# Designing a nanobody against a Deferribacter PatA-like domain

The target is a PatA-like N-terminal domain-containing protein from Deferribacter.

Target sequence: MVRKVEHYWKSRSYIYLLRDGEKILNATGNVISRIGDIAVRKGYITENQLRKALEIQQKAPFIRLGEILVEQGFINERQLEEIINEQIKEALQLIDNWEYCNYEEKIL

Starting nanobody, numbered sequentially rather than by an antibody scheme: DVQLQASGGGSVQAGGSLRLSCVASQNISSNAIMGWYRQVPGSQRERVALIYGSFTIYAGSVEGRFTISRDNAKNSIYLQMNNLKPEDSAVYYCRASTGRAYWGQGTQVTVSS

This is the structural model for those sequences.
């Protein structure tokens, strides 16, 4: 399986998909809902729990927010996977809404 | 330039099934977001289903009844439509996007009461 990063962009909006063969591992970008915001929206965590997790991340900036949420017991691994999948679905719908966008890819 | 050829439309009674097919003229399978849209005259096209790699997305009105699938070896996607309703009547279009959208010609689906 070959990992690659696919970069979709239009004007100042951008989306990155990290892919391993047919699997999409995650989606990021300036138009993608953040993990913390999705977790609150889904009712998995409260705003206060999100604030605490962000404060922890500020002190340990190399640890991803999703990992902090799981380590703190605010969500479990299955809930994190659901949140990441929602980000991926959101990214795909946004890219599909563009009748035209720029595309680049880089094999890792 | 990619050309998409959709087929499989037809007339069926409510509760019936149809399977739509869309074949691409070139290998675009791994780099394309592909999907089905439908349009009733006087309305905008609406997204019915998307597929990209292992991910599928459905409009709420068809979830549980329609299944999108992909055969990369044949450069094809399919839409299995079960338990069809009169409100599913529309022209169905396939779409591929690799940074630019490509549309197939439509195939008519007509569901009678």
């Amino acid at each position: 399986m070959v990992r690659k990063v696919e970069h979709y962009w239009k004007s100042r909006s951008y989306i990155y998909l990290l892919r391993d063969g047919e699997k999409i591992l995650n989606a990021t970008g300036n138009v993608i809902s953040r993990i913390g915001d999705i977790a609150v929206r889904k009712g998995y965590i409260t705003e206060n729990q999100l604030r605490k997790a962000l404060e922890i991340q500020q002190k340990a900036p190399f640890i991803r927010l999703g990992e902090i949420l799981v380590e703190q017991g605010f969500i479990n691994e299955r809930q994190l996977e659901e949140i990441i999948n929602e980000q991926i679905k959101e990214a795909l719908q946004l890219i599909d809404n563009w009748e035209y966008c720029n595309y680049e890819e880089k094999i890792l | 330039d990619v050309q998409l050829q959709a087929s499989g439309g037809g007339s069926v009674q409510a509760g019936g099934s149809l399977r739509l097919s869309c074949v691409a003229s070139q290998n675009i399978s791994s780099n394309a977001i592909m999907g089905w849209y439908r349009q009733v005259p006087g309305s905008q096209r609406e997204r019915v289903a998307l597929i990209y790699g292992s991910f599928t997305i459905y409009a709420g009105s068809v979830e549980g009844r329609f299944t999108i699938s992909r055969d990369n070896a044949k450069n094809s996607i399919y839409l299995q439509m079960n338990n069809l309703k009169p409100e599913d009547s529309a022209v169905y279009y396939c779409r591929a996007s690799t940074g630019r959208a490509y549309w197939g010609q439509g195939t008519q689906v007509t569901v009678s009461s």

All structures and binding outcomes here are computed predictions, and none comes from an assay.

## 1. Position 100

Up, down, or flat: where does predicted binding go after mutating R to P at position 100, in the binder's CDR3?

Prediction: Down. Binder R100 only grazes target E99 and Y100, and proline lies just as loosely against these and C101. Binder Y37 even gains packing against target D96, so the contacts do not explain the drop. Proline may restrict the loop's backbone unfavorably. The starting nanobody remains the parent sequence, on which the next design is built.

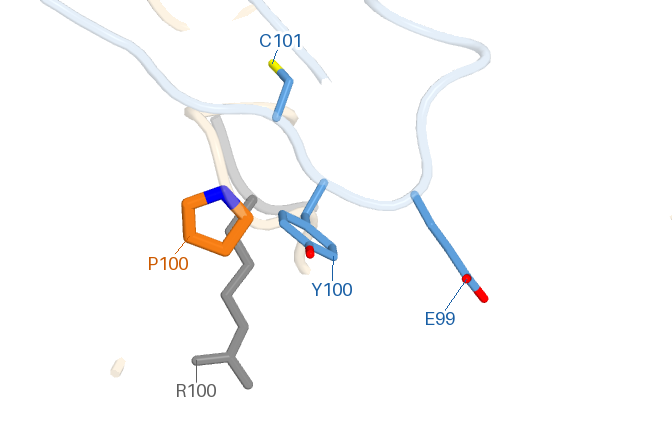
R to P at binder position 100, with the old side chain in gray, the new one in orange, and target E99, Y100 and C101 in blue. In every panel, a dashed line is a polar contact in that particular model; the text counts only contacts that most of the models share.

## 2. Position 50

If L to F at position 50 goes into CDR2, is the modelled complex more or less stable?

Prediction: Much less stable. Binder L50 rests against Q93 and D96 on a target helix. Phenylalanine keeps those contacts and reaches target L92, but binder I57 loses its own contact with L92, and binder S30 and S54 lose backbone hydrogen bonds to target R19 and E22, respectively. The larger ring probably crowds its neighbors out of place. The parent sequence keeps L50.

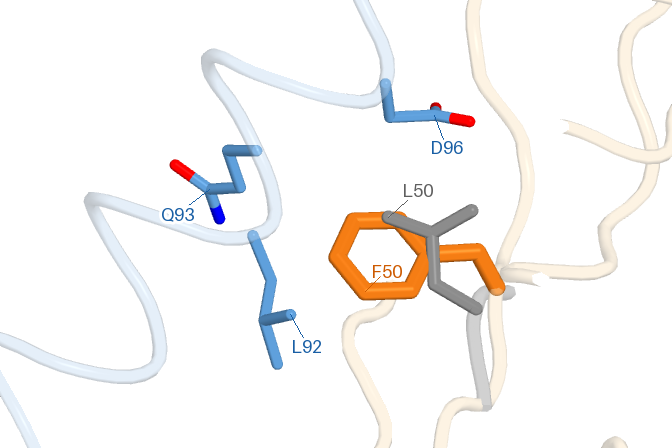
L to F at binder position 50, beside target L92, Q93 and D96.

## 3. Positions 30, 31 and 33

After S to P at position 30, N to R at position 31 and I to N at position 33, all in CDR1, is the nanobody expected to bind more or less avidly?

Prediction: Less avidly, it seems. Binder P30 lacks serine's backbone hydrogen bond to target R19. Binder R31 forms salt bridges with target E6 and E105, but puts a positive charge near target K4, formerly a hydrogen-bond partner. Binder N33 trades isoleucine's packing against target L92 and I95 for a hydrogen bond to the L92 backbone.

Lost hydrophobic contact or charge repulsion could outweigh the new bonds, though no single mutation can be blamed. All three are dropped.

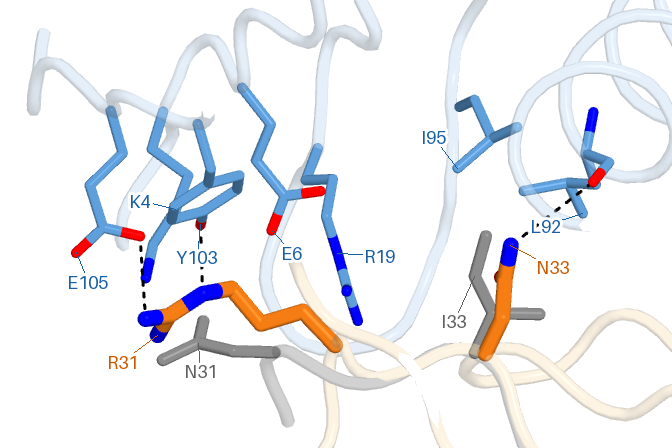
N to R at binder position 31 and I to N at position 33, with target K4, E6, R19, L92, I95, Y103 and E105.

## 4. Position 31

Claim: with N to W at position 31 in CDR1, the design is a better predicted binder than the parent sequence. Agree or disagree?

Prediction: Disagree; it is about equal. Tryptophan gives up asparagine's hydrogen bond to target K4 and leans against target R19. The bond from binder S30 to R19 also goes, as does the salt bridge from binder R95 to target E99. The new packing may compensate, or these bonds may matter little. N31 stays.

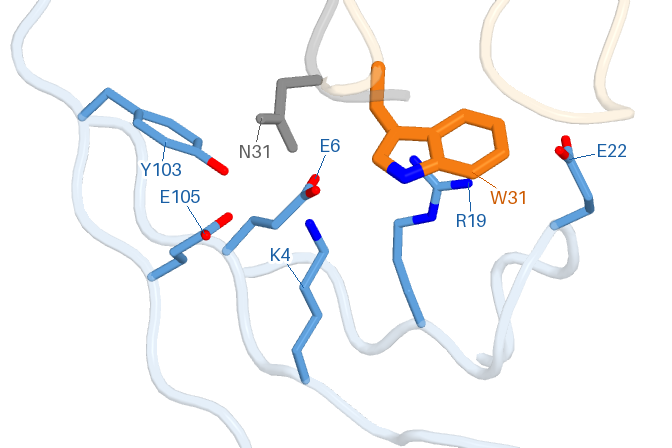
N to W at binder position 31, among target K4, E6, R19, E22, Y103 and E105.

## 5. Position 31 again

True or false: N to F at position 31 weakens the nanobody's predicted binding.

Prediction: False; computed binding barely shifts. Phenylalanine finds no lasting contact, and the hydrogen bonds from binder N31 to target K4 and from binder S30 to target R19 disappear. Since nothing replaces them this time, they appear dispensable. The parent sequence is unchanged.

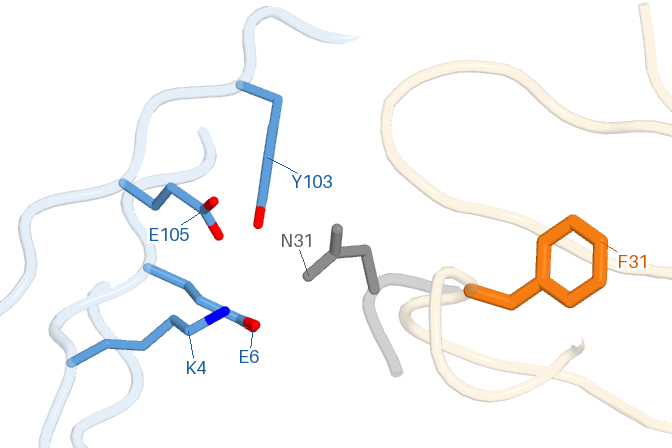
N to F at binder position 31, shown with target K4, E6, Y103 and E105.

## 6. Position 57

Up, down, or flat: what does I to W at position 57, in CDR2, do to modelled binding?

Prediction: Far down. Binder I57 fits against K89, L92 and Q93 on the target helix. Tryptophan still meets K89 and Q93 but misses L92. Its broad, rigid ring probably cannot settle where the compact, branched isoleucine does, so more hydrophobic surface need not mean a closer fit. I57 is retained.

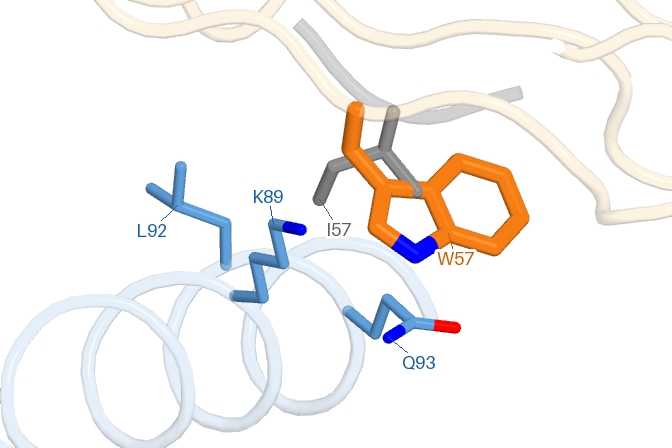
I to W at binder position 57, alongside target K89, L92 and Q93.

## 7. Position 101

If the binder takes A to P at position 101, in CDR3, is the computed complex more or less stable?

Prediction: About equally stable. Binder A101 touches target E99 and shares a backbone hydrogen bond with it. Proline, which has no amide hydrogen to donate, loses that bond but lies against target E99 and Y100, and binder R100 also settles against Y100. This packing may offset the missing bond and small losses at binder N31 and R95. The parent sequence stays as it is.

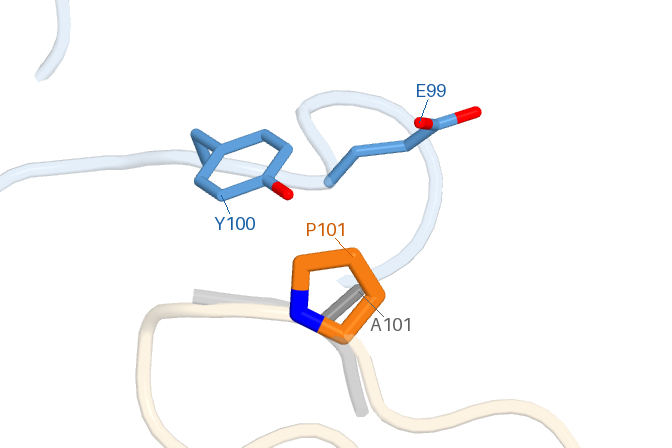
A to P at binder position 101, next to target E99 and Y100.

## 8. Position 33

After I to P at position 33, in CDR1, does the modelled nanobody bind more or less avidly?

Prediction: Far less avidly, it seems. Binder I33 covers the hydrophobic target residues L92 and I95. With proline, the nanobody cannot be placed reliably on the target, so its contacts are unknown. Proline could both remove the packing and distort the backbone, and the mutation is discarded.

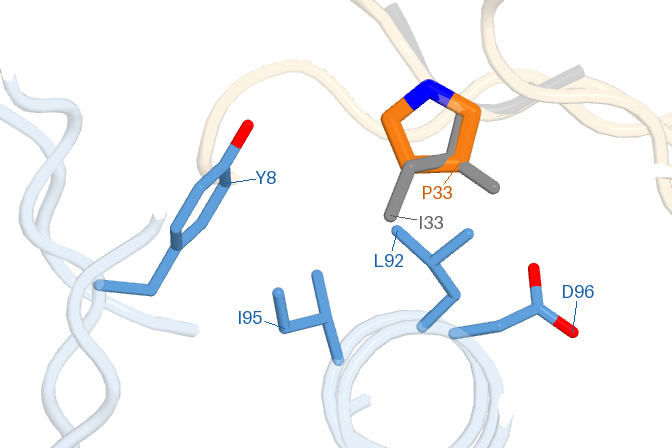
I to P at binder position 33, with target Y8, L92, I95 and D96.

## 9. Position 99

Claim: G to A at position 99, in CDR3, gives a better predicted binder than the parent sequence. Agree or disagree?

Prediction: Agree, it is expected to bind better. Alanine preserves glycine's backbone hydrogen bond with target C101. Nearby, binder R100 gains packing against target Y100, while binder A101 loses packing against target E99. That exchange offers no clear explanation, but alanine is less flexible than glycine and may help hold the loop in its bound shape. A99 enters the parent sequence.

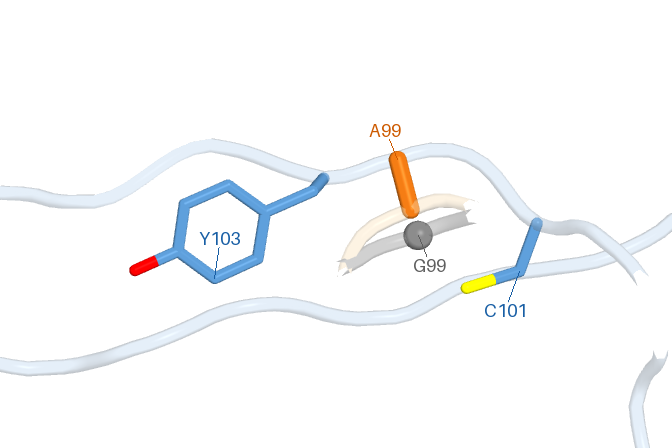
G to A at binder position 99, near target C101 and Y103.

## 10. Position 54

True or false: S to K at position 54, in CDR2, makes the nanobody a weaker binder in the model.

Prediction: True, modelled binding weakens. Binder S54 hydrogen-bonds to the backbone of target E22, whereas lysine only brushes that residue. Binder Y52 also loses its hydrogen bond to target Y8, although binder N31 gains bonds to target E6 and R19. A long, positive side chain may sit poorly at this target loop, where K23 carries the same charge. The mutation is not kept.

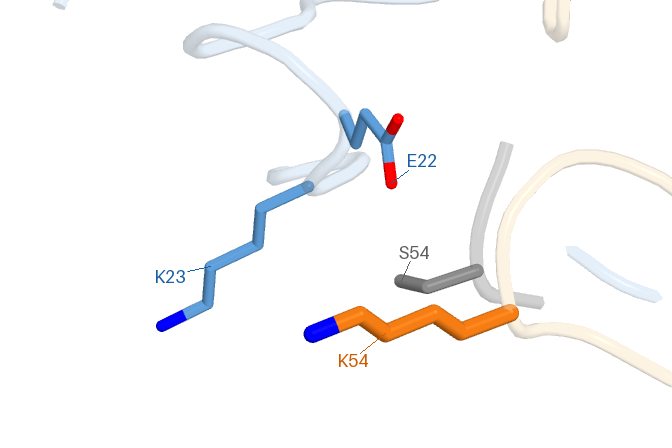
S to K at binder position 54, beside target E22 and K23.

## 11. Position 97

Up, down, or flat: how does computed binding respond to S to Y at position 97, in CDR3?

Prediction: Down. Binder S97 scarcely reaches target D96. Tyrosine hydrogen-bonds to the backbone of target I95 and W98 and presses against both, as well as C101. However, binder S30, Y52 and S54 lose hydrogen bonds to target R19, Y8 and E22, respectively. Making room for the ring may shift the nanobody, so that a local gain costs contacts farther away. The parent sequence does not change.

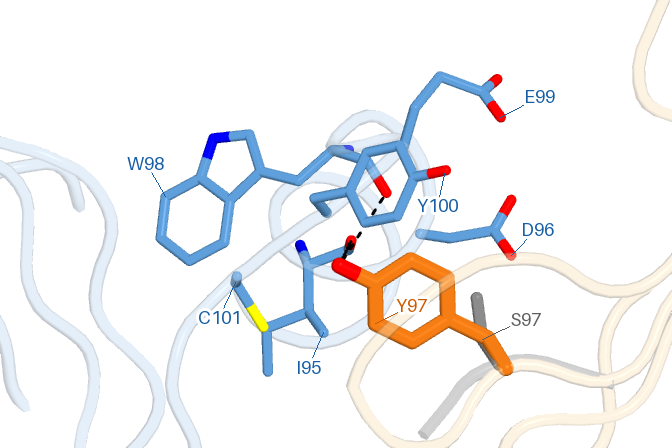
S to Y at binder position 97, among target I95, D96, W98, E99, Y100 and C101.

## 12. Positions 50, 57 and 100

If L to K at position 50 and I to Q at position 57 go into CDR2, with R to Y at position 100 in CDR3, is the modelled complex more or less stable?

Prediction: Much less stable. In the parent sequence, binder L50 and I57 together cover target K89, L92, Q93 and D96, while binder R100 lies against target Y100. The new design has no dependable bound arrangement. Making two hydrophobic side chains polar where they face the helix is a plausible cause, but the effects cannot be separated. None of the three is carried forward.

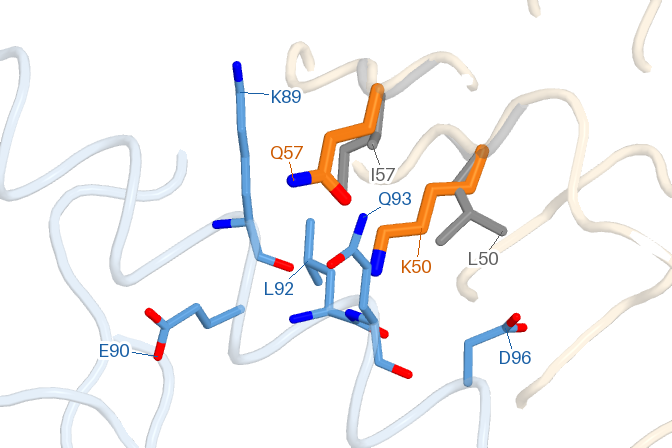
L to K at binder position 50 and I to Q at position 57, overlaid on the parent's pose, with target K89, E90, L92, Q93 and D96.

## 13. Position 57 again

After I to D at position 57, in CDR2, is the nanobody expected to bind more or less avidly?

Prediction: Far less avidly, it seems. Aspartate forms a salt bridge with target K89 and a hydrogen bond with target Q93, but loses isoleucine's contact with target L92. Tryptophan loses the same contact, which suggests that a snug hydrophobic fit there matters more than new polar bonds. Stripping water from a charged group may add to the cost. The parent sequence keeps I57.

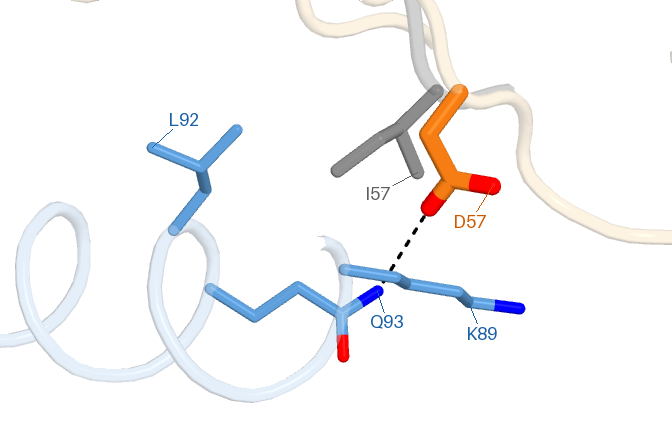
I to D at binder position 57, facing target K89, L92 and Q93.

## 14. Position 95

Claim: R to Q at position 95, in CDR3, improves on the parent sequence's predicted binding. Agree or disagree?

Prediction: Disagree; it is expected to bind far worse. Binder R95 forms salt bridges with target D96 and E99 and hydrogen-bonds to the D96 backbone. With the shorter, neutral glutamine, the nanobody's placement becomes uncertain. This acidic patch probably needs arginine's charge, its reach, or both, and R95 stays.

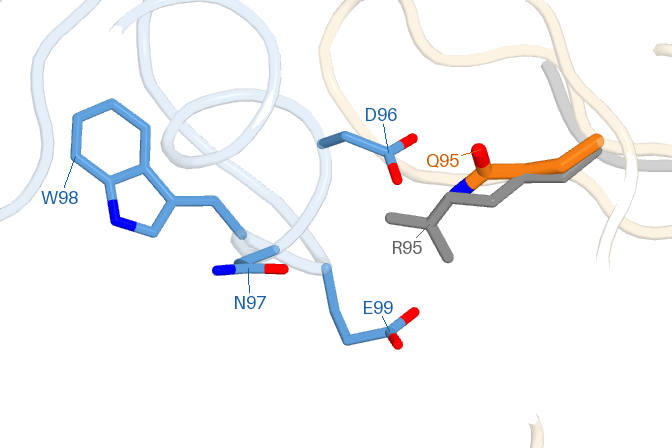
R to Q at binder position 95, overlaid on the parent's pose, with target D96, N97, W98 and E99.

## 15. Position 54 again

True or false: S to D at position 54, in CDR2, makes computed binding weaker.

Prediction: False, computed binding becomes stronger. Aspartate keeps serine's backbone-to-backbone bond with target E22. It swaps a further bond to E22 for one to the backbone of target I24, and rests against target K23. Binder A101 also regains its packing against target E99. Given the lysine result, this loop seems to suit a short hydrogen-bond acceptor, perhaps helped by a negative charge near K23. D54 joins A99 in the parent sequence.

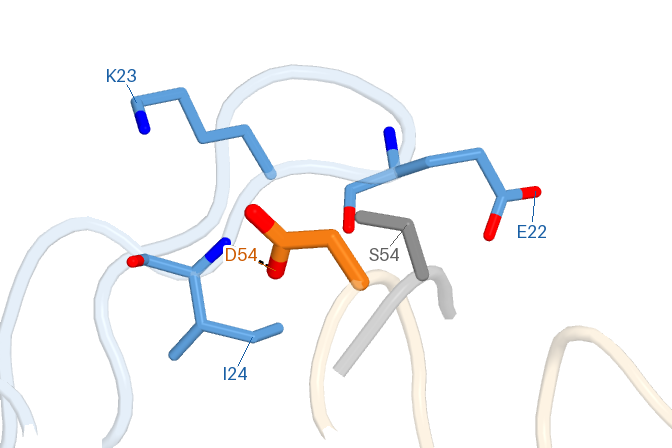
S to D at binder position 54, with target E22, K23 and I24.

## 16. Position 98

Up, down, or flat: where is predicted binding after T to H at position 98, in CDR3?

Prediction: Up. Binder T98 makes only glancing contact with target Y8 and C101. Histidine lies against Y103 on a target strand, and binder N31 gains a hydrogen bond to target E105. The flat ring probably reaches aromatic surface that threonine leaves unused, and no established contact is sacrificed. H98 is added to the parent sequence.

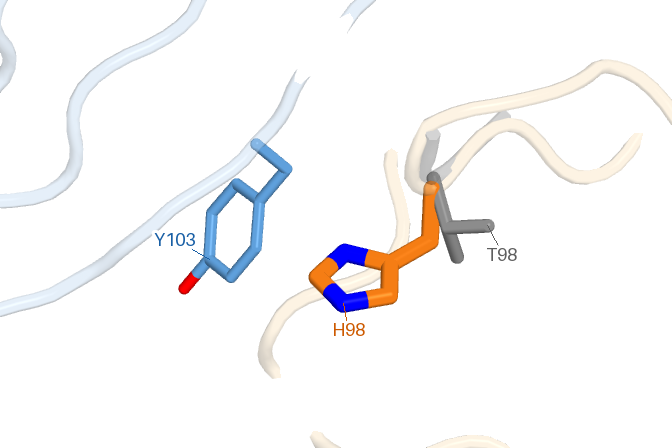
T to H at binder position 98, next to target Y103.

## 17. Positions 97, 99 and 101

If CDR3 takes S to K at position 97, A to R at position 99 and A to P at position 101, is the computed complex more or less stable?

Prediction: More stable. Where serine hardly meets the target, binder K97 hydrogen-bonds to the backbone of target I95 and W98 and lies along D96. Binder R99 keeps alanine's backbone bond to target C101, adds packing against C101 and Y103, and bonds to the Y103 backbone. Binder P101 gives up alanine's bond and packing with target E99.

Elsewhere, binder N72 gains a hydrogen bond to target E22, binder D54 shifts its packing from target K23 to E22, and some contact with target Q93 is lost. Flexible lysine may fit where tyrosine is too bulky, and P101 alone is about neutral in an earlier parent, but no individual mutation can take the credit. All three are kept.

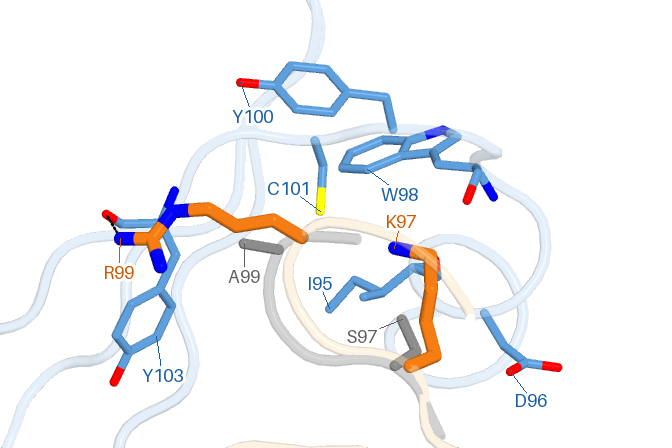
A to R at binder position 99 and S to K at position 97, with target I95, D96, W98, Y100, C101 and Y103.

## What this target wants from a binder

Design 17 is the best overall, carrying D54, K97, H98, R99 and P101. Its interface is modelled with confidence, and it is predicted to bind far better than the starting nanobody.

Final sequence: DVQLQASGGGSVQAGGSLRLSCVASQNISSNAIMGWYRQVPGSQRERVALIYGDFTIYAGSVEGRFTISRDNAKNSIYLQMNNLKPEDSAVYYCRAKHRRPYWGQGTQVTVSS

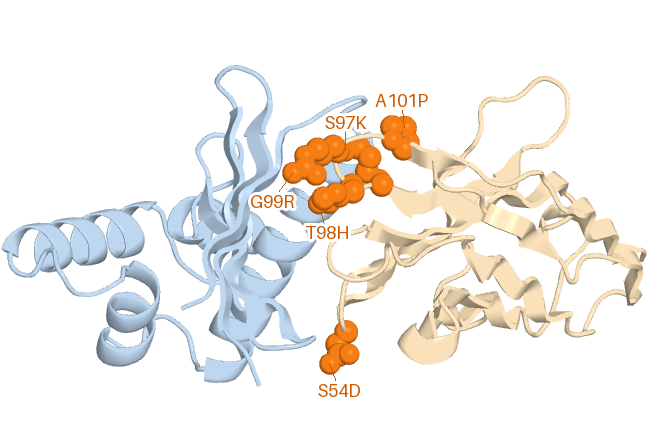
The whole final complex, with the target in pale blue, the binder in pale orange, and side chains that differ from the start as orange spheres.

Against the target helix around L92, the predictions favor medium-sized aliphatic side chains: binder I33, L50 and I57. They disfavor proline at 33, larger aromatic rings at 50 or 57, and aspartate at 57, even with its salt bridge. They also favor binder R95 facing the acidic target D96. Binder Y37 and R47 bond to that same aspartate, and binder Y52 and F55 cover nearby hydrophobic surface, though no design tests these four.

The predicted gains lie around this core. They favor aspartate over lysine at binder position 54, histidine at 98 against target Y103, and alanine over glycine at 99. Lysine at 97, arginine at 99 and proline at 101 are favored as a set, while tyrosine at 97 and proline at 100 are best avoided, and aromatics at 31 bring no benefit. Overall, the predictions favor extending the binder's contacts in CDR3 and at position 54 while preserving its hydrophobic fit against the helix.